The starting design was an antibody Fv directed at a MoaD/ThiS family protein from an Alphaproteobacteria bacterium, and it sat against the target through loops from both of its chains.

Target sequence: MATVRFTSALKRFLAAPPAEVAGATVGEALAAVFEARPALRGYVLDDQGALRRHVAVYIGGEAVRDRVKLSDPIGPEDDIYVFQALTGG

Starting design: VH: QVQLLESGGKLVKPGGSLRLSCAASGFTISDSDMIWIRQAPGKGLEWISYIYEFGDHKIYADSLMGRFTISRDNAKNSLYLQMNSLRTEDTAVYYCARDGDEEISDDDTVGLLIHWGQGTLVTVSS VL: DIVMTQSPLSLPVTPGEPASISCRSSQSLLTPVGRILLEWYLQKPGQSPQLLIYLASNRFSGVPDRFSGSGSGTDFTLKISRVEAEDAGVYYCMQAYNLRYTFGGGTKVEIK

Predicted structure:
């Protein structure tokens, strides 16, 4: 299973523990996280389901290329890092 | 155990430049968000810069007017603050701090500023 | 930026007596999930700041139970039930609601 991790800035705001998730793409992995913890969605995605402007996602140190459909492939041992700016909520 | 040690503070003239260092021990600096905070003599605390644990994302206080750059060197386990175009109002003790995860319950952590260096004094004067 | 306002600026206290420090934020620090992102720090003379209270009311590990924090979305209080000599220093509130952390102006607690 892939592991999704969040920065300490978000963890102060709400519970965002590392999550082990299944999925073939970044989008599927994030969807699994949001199913378990719906409050995280608005801090990562905009109303259209794309990454918010000030959010960055990395797979093993490489930035995600498809910020809109989140179609970048992932493997079962990947670490997915979500960096977010918490401005206004 | 976690320790942070700032160095490089000294007297500089207005318009000068100075690089501060923060040596970390007891943890890997790339595993935590890191912060610079300053305190002018007899004044309160002012946050000035934040760097995310992967080093690609940085935030600065607007009062710095683009004059300072935060960075880290993971091989040296150190955080840096490059200060350019120094002004007298930059006179302060400069602290580095770790914004590290602290466990608050079984599945939950929160980033807290529990590890601070002892500070290094920068004096900007003619 | 979120403005943090502290009062009083100076608080002389007789040992063994209570102390109370107020902090007010220019906007709510309450998150949709019920967290209040307000912290209290003590800076003893000649030292760097140390964390006392996080999430408005949680004492950090090792902080004596004579310290308590309370508050709502914009108004916060730090209380010391019986002040001791080692409590002297400057107390700061800080908002952690966003990454552009801001501090109150500080309250200097002096032991008479």
């Amino acid at each position: 299973m892939a592991t999704v991790r969040f920065t300490s800035a978000l963890k102060r705001f709400l519970a965002a523990p590392p999550a082990e998730v299944a999925g073939a793409t970044v989008g599927e992995a994030l969807a699994a996280v949001f199913e378990a913890r719906p409050a995280l969605r608005g801090y990562v995605l905009d109303d259209q389901g794309a990454l918010r402007r000030h959010v960055a996602v990395y797979i093993g140190g490489e930035a995600v290329r498809d910020r809109v459909k989140l179609s970048d492939p992932i493997g079962p041992e990947d670490d997915i890092y979500v960096f977010q700016a918490l401005t206004g909520g | 155990q976690v320790q942070l040690l700032e160095s490089g503070g000294k007297l500089v003239k207005p318009g000068g430049s100075l690089r501060l260092s923060c040596a970390a021990s007891g943890f890997t600096i790339s595993d935590s968000d890191m912060i610079w905070i300053r305190q002018a003599p007899g004044k309160g605390l002012e946050w000035i810069s934040y760097i995310y644990e992967f080093g690609d994302h940085k935030i600065y206080a607007d009062s710095l007017m683009g004059r300072f750059t935060i960075s880290r060197d993971n091989a040296k386990n150190s955080l840096y603050l490059q200060m350019n175009s120094l002004r007298t109002e930059d006179t302060a003790v400069y602290y580095c701090a770790r914004d590290g995860d602290e466990e608050i319950s079984d599945d939950d952590t929160v980033g807290l500023l529990i590890h601070w260096g002892q500070g290094t004094l920068v004096t900007v004067s003619s | 930026d979120i403005v943090m306002t502290q009062s009083p600026l100076s608080l002389p206290v007789t040992p063994g007596e209570p102390a109370s420090i107020s902090c007010r934020s220019s906007q709510s620090l309450l998150t949709p999930v019920g967290r209040i992102l307000l912290e209290w720090y003590l800076q003893k003379p000649g030292q760097s700041p140390q964390l006392l209270i996080y999430l408005a009311s949680n004492r950090f590990s090792g902080v004596p139970d004579r310290f308590s924090g309370s508050g709502s979305g914009t108004d916060f209080t730090l209380k010391i039930s019986r002040v001791e000599a080692e409590d002297a220093g400057v107390y700061y509130c800080m908002q952690a609601y966003n990454l552009r952390y801001t501090f109150g102006g500080g309250t200097k607690v002096e032991i008479k």

Residues are numbered sequentially along each chain, and those of the binder are labelled heavy or light. CDR-H3 and the light loops gathered around the partly helical stretch from target Ser8 to Ala15. Heavy Asp99 and Asp101 formed salt bridges with target Arg12 and Lys11, respectively, heavy Asp33 hydrogen-bonded to target Ser8, and light Thr31, Leu37 and Tyr97 surrounded target Phe13. CDR-H2 lay over the target's strands, with heavy Tyr52, Phe54 and His57 against target Phe83, Tyr81 and Tyr58. All structures were computed, and every binding outcome is a prediction drawn from them rather than a measurement.

## Heavy 57

The first mutant changed heavy histidine 57 to tyrosine, and predicted binding was greatly reduced. The histidine had rested on target Tyr58, whereas the mutant could not be placed reliably on the target, leaving no contacts to explain the loss. The starting sequence remained the working design.

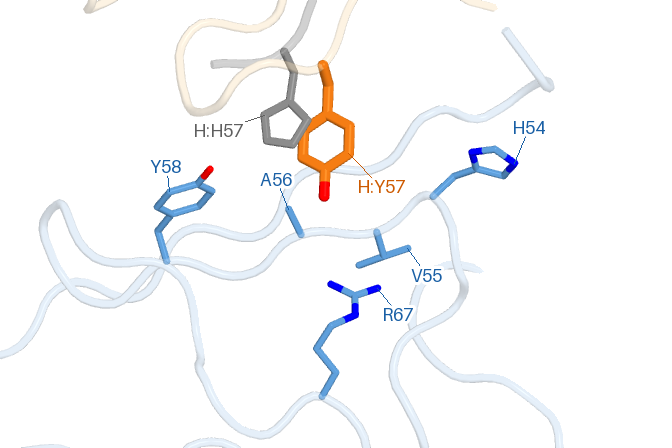
Heavy histidine 57 to tyrosine near target Ala56 and Tyr58, with the old side chain in gray, the new in orange and target residues in blue. Only one of the repeated predictions is pictured each time, with dashes for its possible hydrogen bonds; the text goes by what most predictions agree on, which may be fewer bonds.

## Light 97

Swapping light tyrosine 97 to phenylalanine in CDR-L3 left predicted binding about the same. Tyrosine had packed against target Phe13, which phenylalanine only grazed, suggesting that neither the hydroxyl nor close packing was essential here. The swap was not kept.

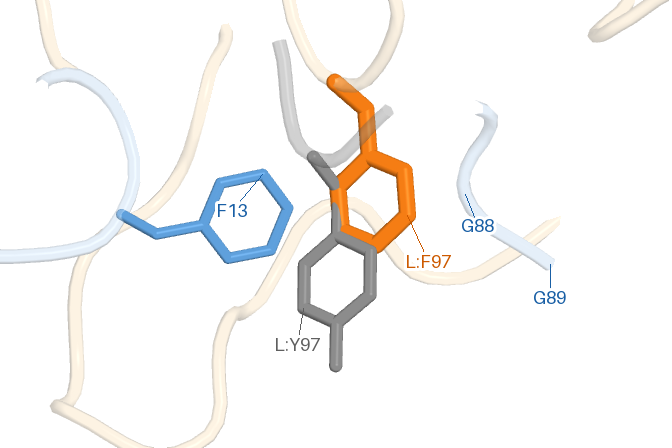
Light tyrosine 97 to phenylalanine, with target Phe13, Gly88 and Gly89.

## Heavy 111 and light 97

Heavy glycine 111 to serine, combined with light tyrosine 97 to methionine, was predicted to impair binding. The CDR-H3 glycine had lightly touched target Ser8 and Arg12, and the tyrosine had met target Phe13. No dependable model of the complex emerged, and neither swap could be blamed individually. The mutant was set aside.

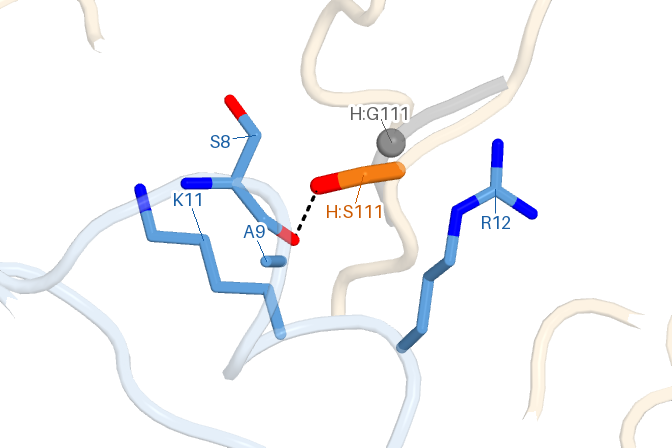
Heavy glycine 111 to serine, with target Ser8, Ala9, Lys11 and Arg12.

## Heavy 57, 110 and 111

This mutant joined heavy histidine 57 to tyrosine with heavy valine 110 to threonine and heavy glycine 111 to serine. Its predicted affinity was higher, and it became the working design.

Heavy Tyr57 preserved the packing on target Tyr58, added a hydrogen bond to it and reached target Phe83, as suits a ring bearing a hydroxyl. Heavy Ser111 packed against target Ser8 and hydrogen-bonded to it, where glycine had offered no side chain. In exchange, heavy Thr110 only skimmed target Lys11 and Arg12, giving up the valine's packing on the latter, and heavy Asp108 left target Ala15. The new hydrogen bonds may have outweighed these losses, though no swap can be credited alone. Both heavy Tyr57 and Ser111 had appeared in inferior mutants, so their effects seemed to depend on context.

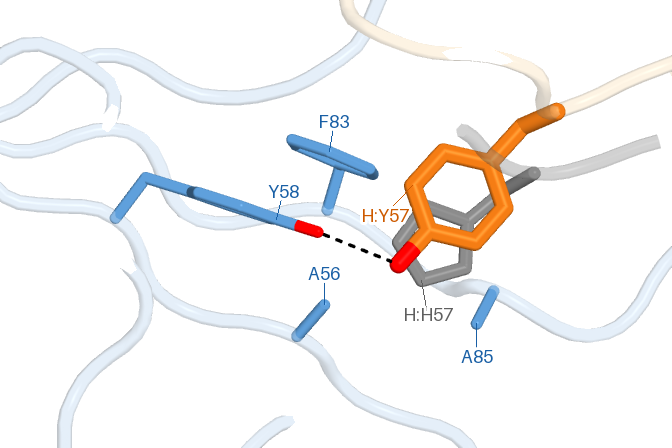
Heavy histidine 57 to tyrosine, with target Tyr58, Phe83 and Ala85.

## Heavy 52 and light 97

Changing heavy tyrosine 52 to glutamate and light tyrosine 97 to valine gave a mutant far inferior by the score, and it was discarded. Heavy Tyr52 had covered target Thr7 and Phe83 and hydrogen-bonded to the backbone of target Gln84, while light Tyr97 lay on target Phe13. The mutant's placement was uncertain. Exchanging a well-packed ring for a charge was a plausible cause, but that swap was not tested alone.

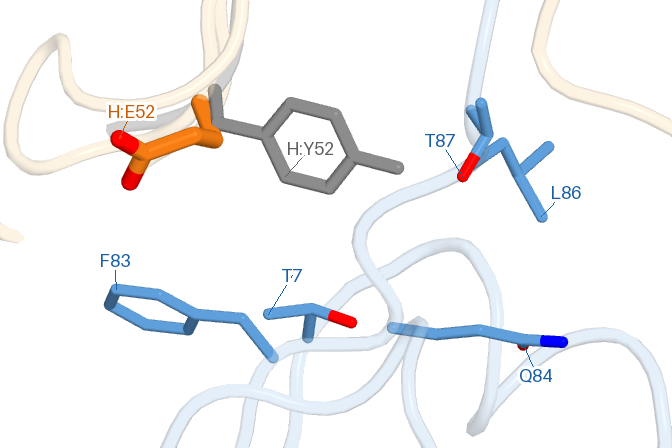
Heavy tyrosine 52 to glutamate, with target Thr7, Phe83 and Gln84.

## Light 98

With light asparagine 98 changed to glutamine, predicted affinity was lower. Neither amide made lasting contact with the target from this CDR-L3 position, so the contacts did not explain the decline. Asparagine stayed.

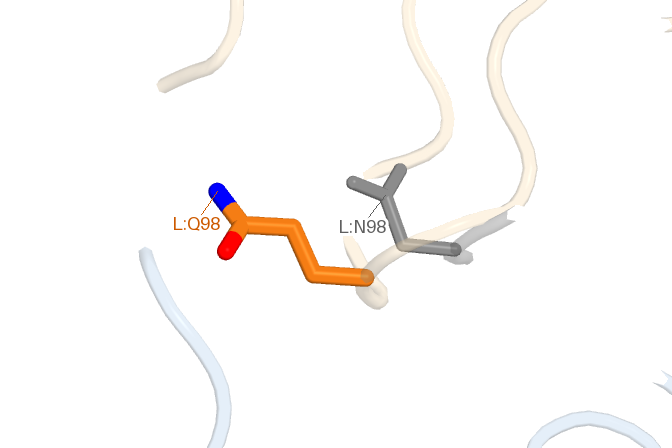
Light asparagine 98 to glutamine, with no target residue near enough to be drawn.

## Light 96

Light alanine 96 to glycine made little difference to predicted binding and was not adopted. Removing the methyl group loosened this CDR-L3 residue's contact with target Arg12, while light Arg35 gained packing on target Phe13, perhaps in compensation.

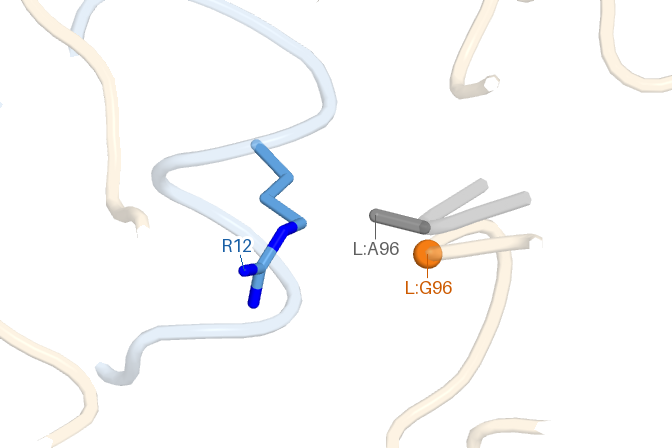
Light alanine 96 to glycine, beside target Arg12.

## Heavy 54 and 55

The adjacent swaps of heavy phenylalanine 54 to glycine and heavy glycine 55 to valine were predicted to improve binding, and both entered the working design. The phenylalanine had lain against target Tyr81 and Phe83, and its replacement merely brushed Tyr81. The valine, however, packed on target Tyr58 and Tyr81 from a position that had made no steady contact. Heavy Tyr52 also gained packing and a backbone hydrogen bond at target Val82, and light Arg35 reached target Phe13.

In effect, the hydrophobic side chain moved one place along CDR-H2. A compact valine next to a flexible glycine may have let the loop fit the aromatic strand surface more closely, although the swaps were never separated.

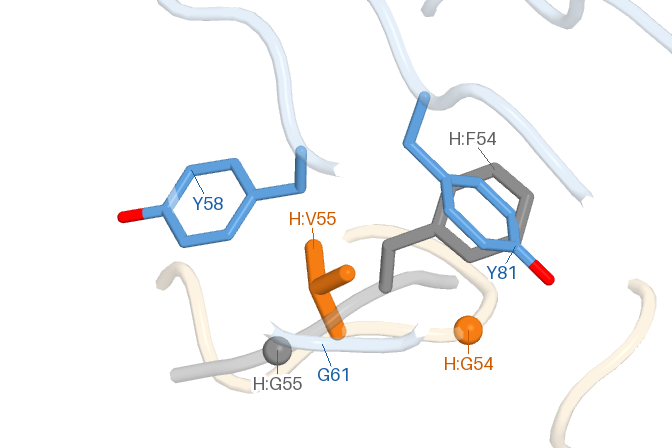
Heavy phenylalanine 54 to glycine and glycine 55 to valine near target Tyr58, Gly61 and Tyr81, with the old binder laid onto the new pose.

## Heavy 53

Heavy glutamate 53 to tryptophan sharply reduced predicted binding. The CDR-H2 glutamate had formed a salt bridge with target Arg5 and packed on target Tyr81. Tryptophan touched both but could not pair with the charge. Although heavy Val55 gained target Phe83, heavy Tyr52 lost its packing on target Phe6 and its hydrogen bonds to the backbone of target Arg5 and Val82. The missing charge and added bulk probably both contributed, and glutamate was retained.

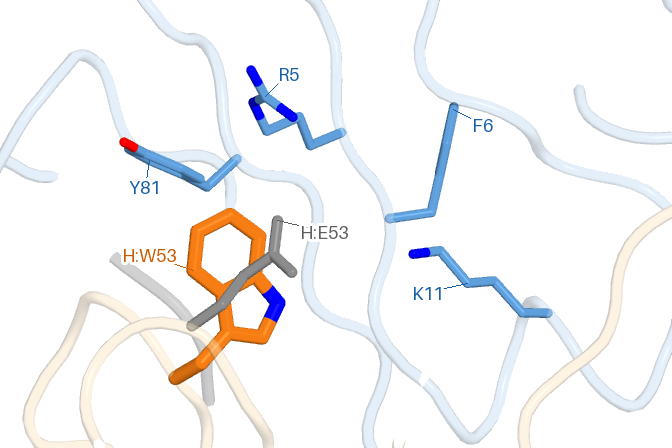
Heavy glutamate 53 to tryptophan, with target Arg5, Phe6 and Tyr81.

## Heavy 57, heavy 110 and light 35

A mutant combining heavy tyrosine 57 to asparagine, heavy threonine 110 to lysine and light arginine 35 to lysine had much lower predicted affinity and was dropped. Heavy Tyr57 had by then settled on target Phe83 and Ala85, whereas the smaller asparagine hardly reached target Tyr58 and Phe83. In CDR-L1, light Lys35 kept contact with target Phe13 but lost the arginine's packing on target Leu14 and its hydrogen bonds to the backbone of target Lys11 and Arg12. Heavy Lys110 packed against target Arg12, itself a cation.

Elsewhere, heavy Tyr52 lost contacts with target Arg5, Phe6 and Tyr81, and gains such as a backbone hydrogen bond between heavy Ser111 and target Lys11 evidently did not compensate. Any of the swaps could have contributed.

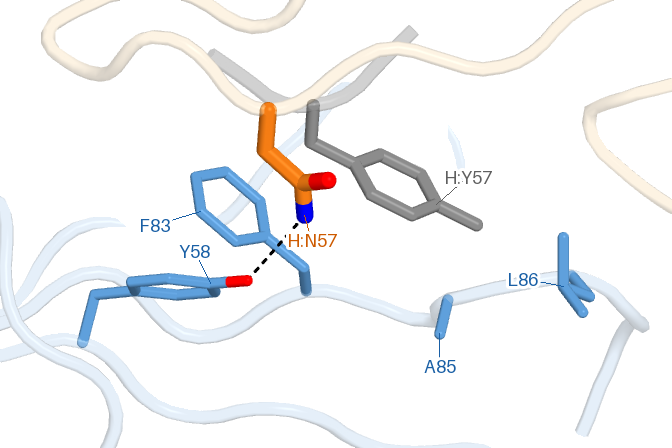
Heavy tyrosine 57 to asparagine, with target Tyr58, Phe83 and Ala85.

## Light 55

In CDR-L2, light leucine 55 to aspartate was predicted to impair binding and was not kept. Leucine had just touched target Arg12. An acid might have paired with that arginine, but the aspartate made no persistent target contact. Heavy Tyr57 shifted from target Ala85 to Ala56, and light Thr31 and Pro32 gained contacts with target Phe13. Heavy Ser111 and light Arg35 lost theirs with target Lys11, so the cost may have been indirect.

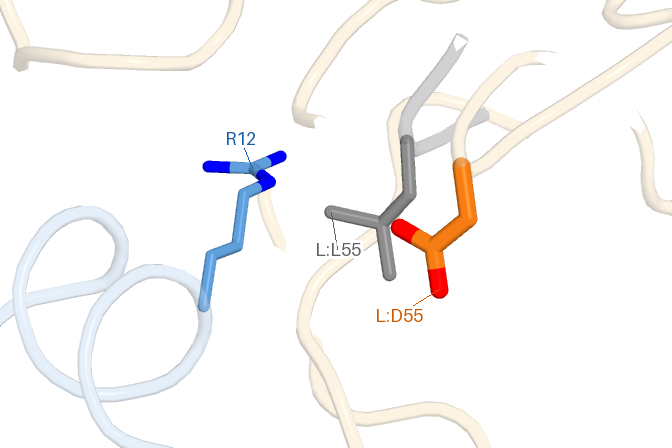
Light leucine 55 to aspartate, with target Arg12.

## Light 101

After light tyrosine 101 was swapped to asparagine, predicted binding was essentially unchanged. The CDR-L3 tyrosine had packed on target Arg12 and hydrogen-bonded to it, and asparagine did neither. CDR-H2 traded contacts at target Arg5, Phe6 and Tyr81 for others at target Phe83 and Gln84, which did not clearly explain the tolerance. The working design kept its tyrosine.

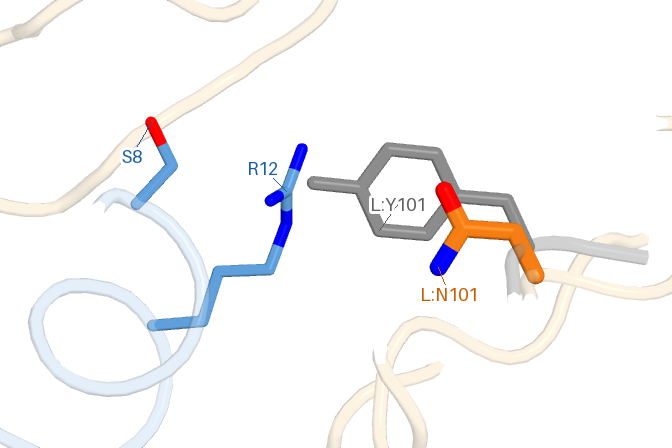
Light tyrosine 101 to asparagine, with target Ser8 and Arg12.

## Light 32 and 100

Light proline 32 to arginine together with light arginine 100 to proline was about level with the working design by the score. The CDR-L1 proline had grazed target Tyr43, and its replacement came close to the like charge of target Arg52. Light position 100 made no steady contact in either form. Heavy Asp33 lost its hydrogen bond to target Ser8, and CDR-H2 contacts shifted again. These changes carried no evident net cost, but neither swap was taken forward.

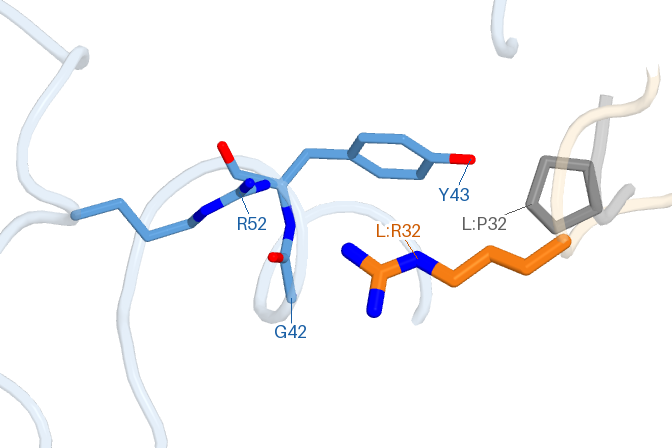
Light proline 32 to arginine, with target Gly42, Tyr43 and Arg52.

## Light 97 revisited

Light tyrosine 97 to glycine had no appreciable effect on predicted affinity. Glycine scarcely touched target Phe13, and light Arg35 also lost its packing there. As with the phenylalanine mutant, the tyrosine's contact with target Phe13 appeared dispensable. The working design was left as it was.

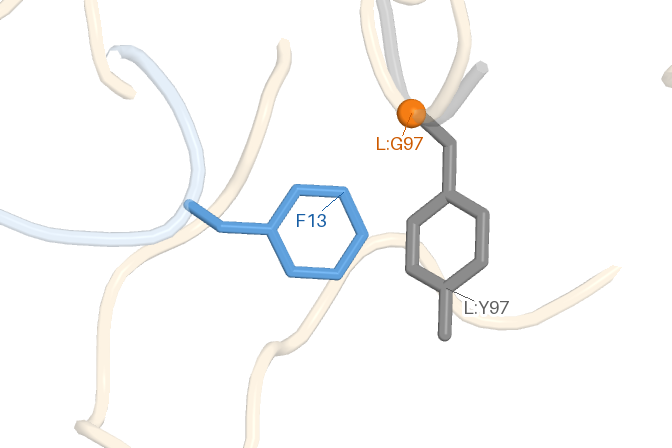
Light tyrosine 97 to glycine, beside target Phe13.

## Heavy 113

Swapping heavy leucine 113 to methionine improved predicted binding, and the swap was kept. Both side chains made only glancing contact with target Arg12, so the contacts did not account for the gain. The unbranched, more flexible methionine may have fitted better at the base of CDR-H3.

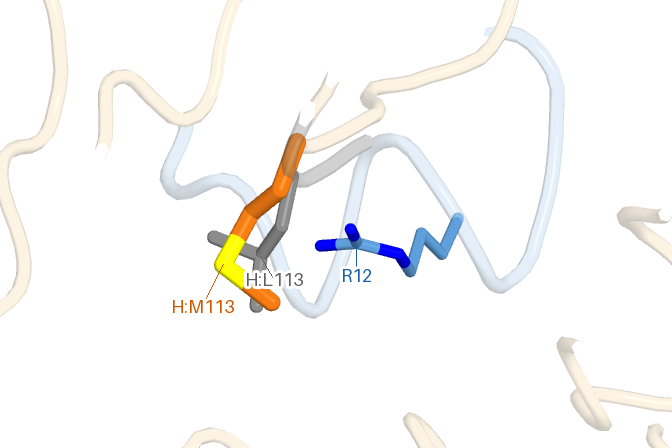
Heavy leucine 113 to methionine, with target Arg12.

## The final design and the target's preferences

That mutant was the best overall, with far higher predicted affinity than the start and a confidently modelled interface. It carried heavy Gly54, Val55, Tyr57, Thr110, Ser111 and Met113, with the light chain unaltered.

Final design: VH: QVQLLESGGKLVKPGGSLRLSCAASGFTISDSDMIWIRQAPGKGLEWISYIYEGVDYKIYADSLMGRFTISRDNAKNSLYLQMNSLRTEDTAVYYCARDGDEEISDDDTTSLMIHWGQGTLVTVSS VL: DIVMTQSPLSLPVTPGEPASISCRSSQSLLTPVGRILLEWYLQKPGQSPQLLIYLASNRFSGVPDRFSGSGSGTDFTLKISRVEAEDAGVYYCMQAYNLRYTFGGGTKVEIK

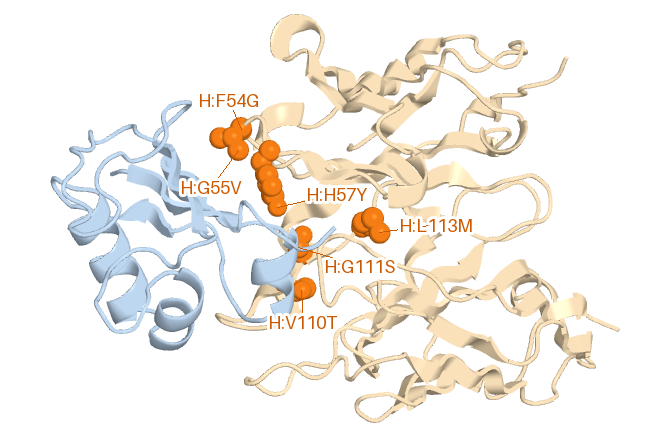
The final complex, with the target in pale blue, the binder in pale orange and side chains that differ from the start as orange spheres.

On the target's strands, the predictions favored aromatic and compact hydrophobic side chains beside an acid. Heavy Tyr52 spanned target Phe6, Thr7 and Tyr81 to Phe83 while bonding to the backbone, and heavy Glu53 paired with target Arg5. Heavy Val55, introduced with Gly54, covered target Tyr58 and Tyr81. Heavy Tyr57 lay on target Phe83 and Ala85, but was favored only in the company of heavy Thr110 and Ser111.

Around the helix, the favored design was acidic and polar. Heavy Asp99 and light Glu39 paired with target Arg12, heavy Asp101 paired with target Lys11, and heavy Asp33 and Ser111 hydrogen-bonded to target Ser8. Light Arg35 held the neighboring target backbone, light Thr31, Val33 and Leu37 covered target Phe13 and Leu14, and methionine was preferred to leucine at heavy 113. Light 96, 97 and 101 each tolerated a smaller side chain without benefit.

The predictions argued against tryptophan at heavy 53, aspartate at light 55 and glutamine at light 98. They also disfavored the combinations that removed the ring from heavy 52 or 57, the latter alongside lysines at heavy 110 and light 35.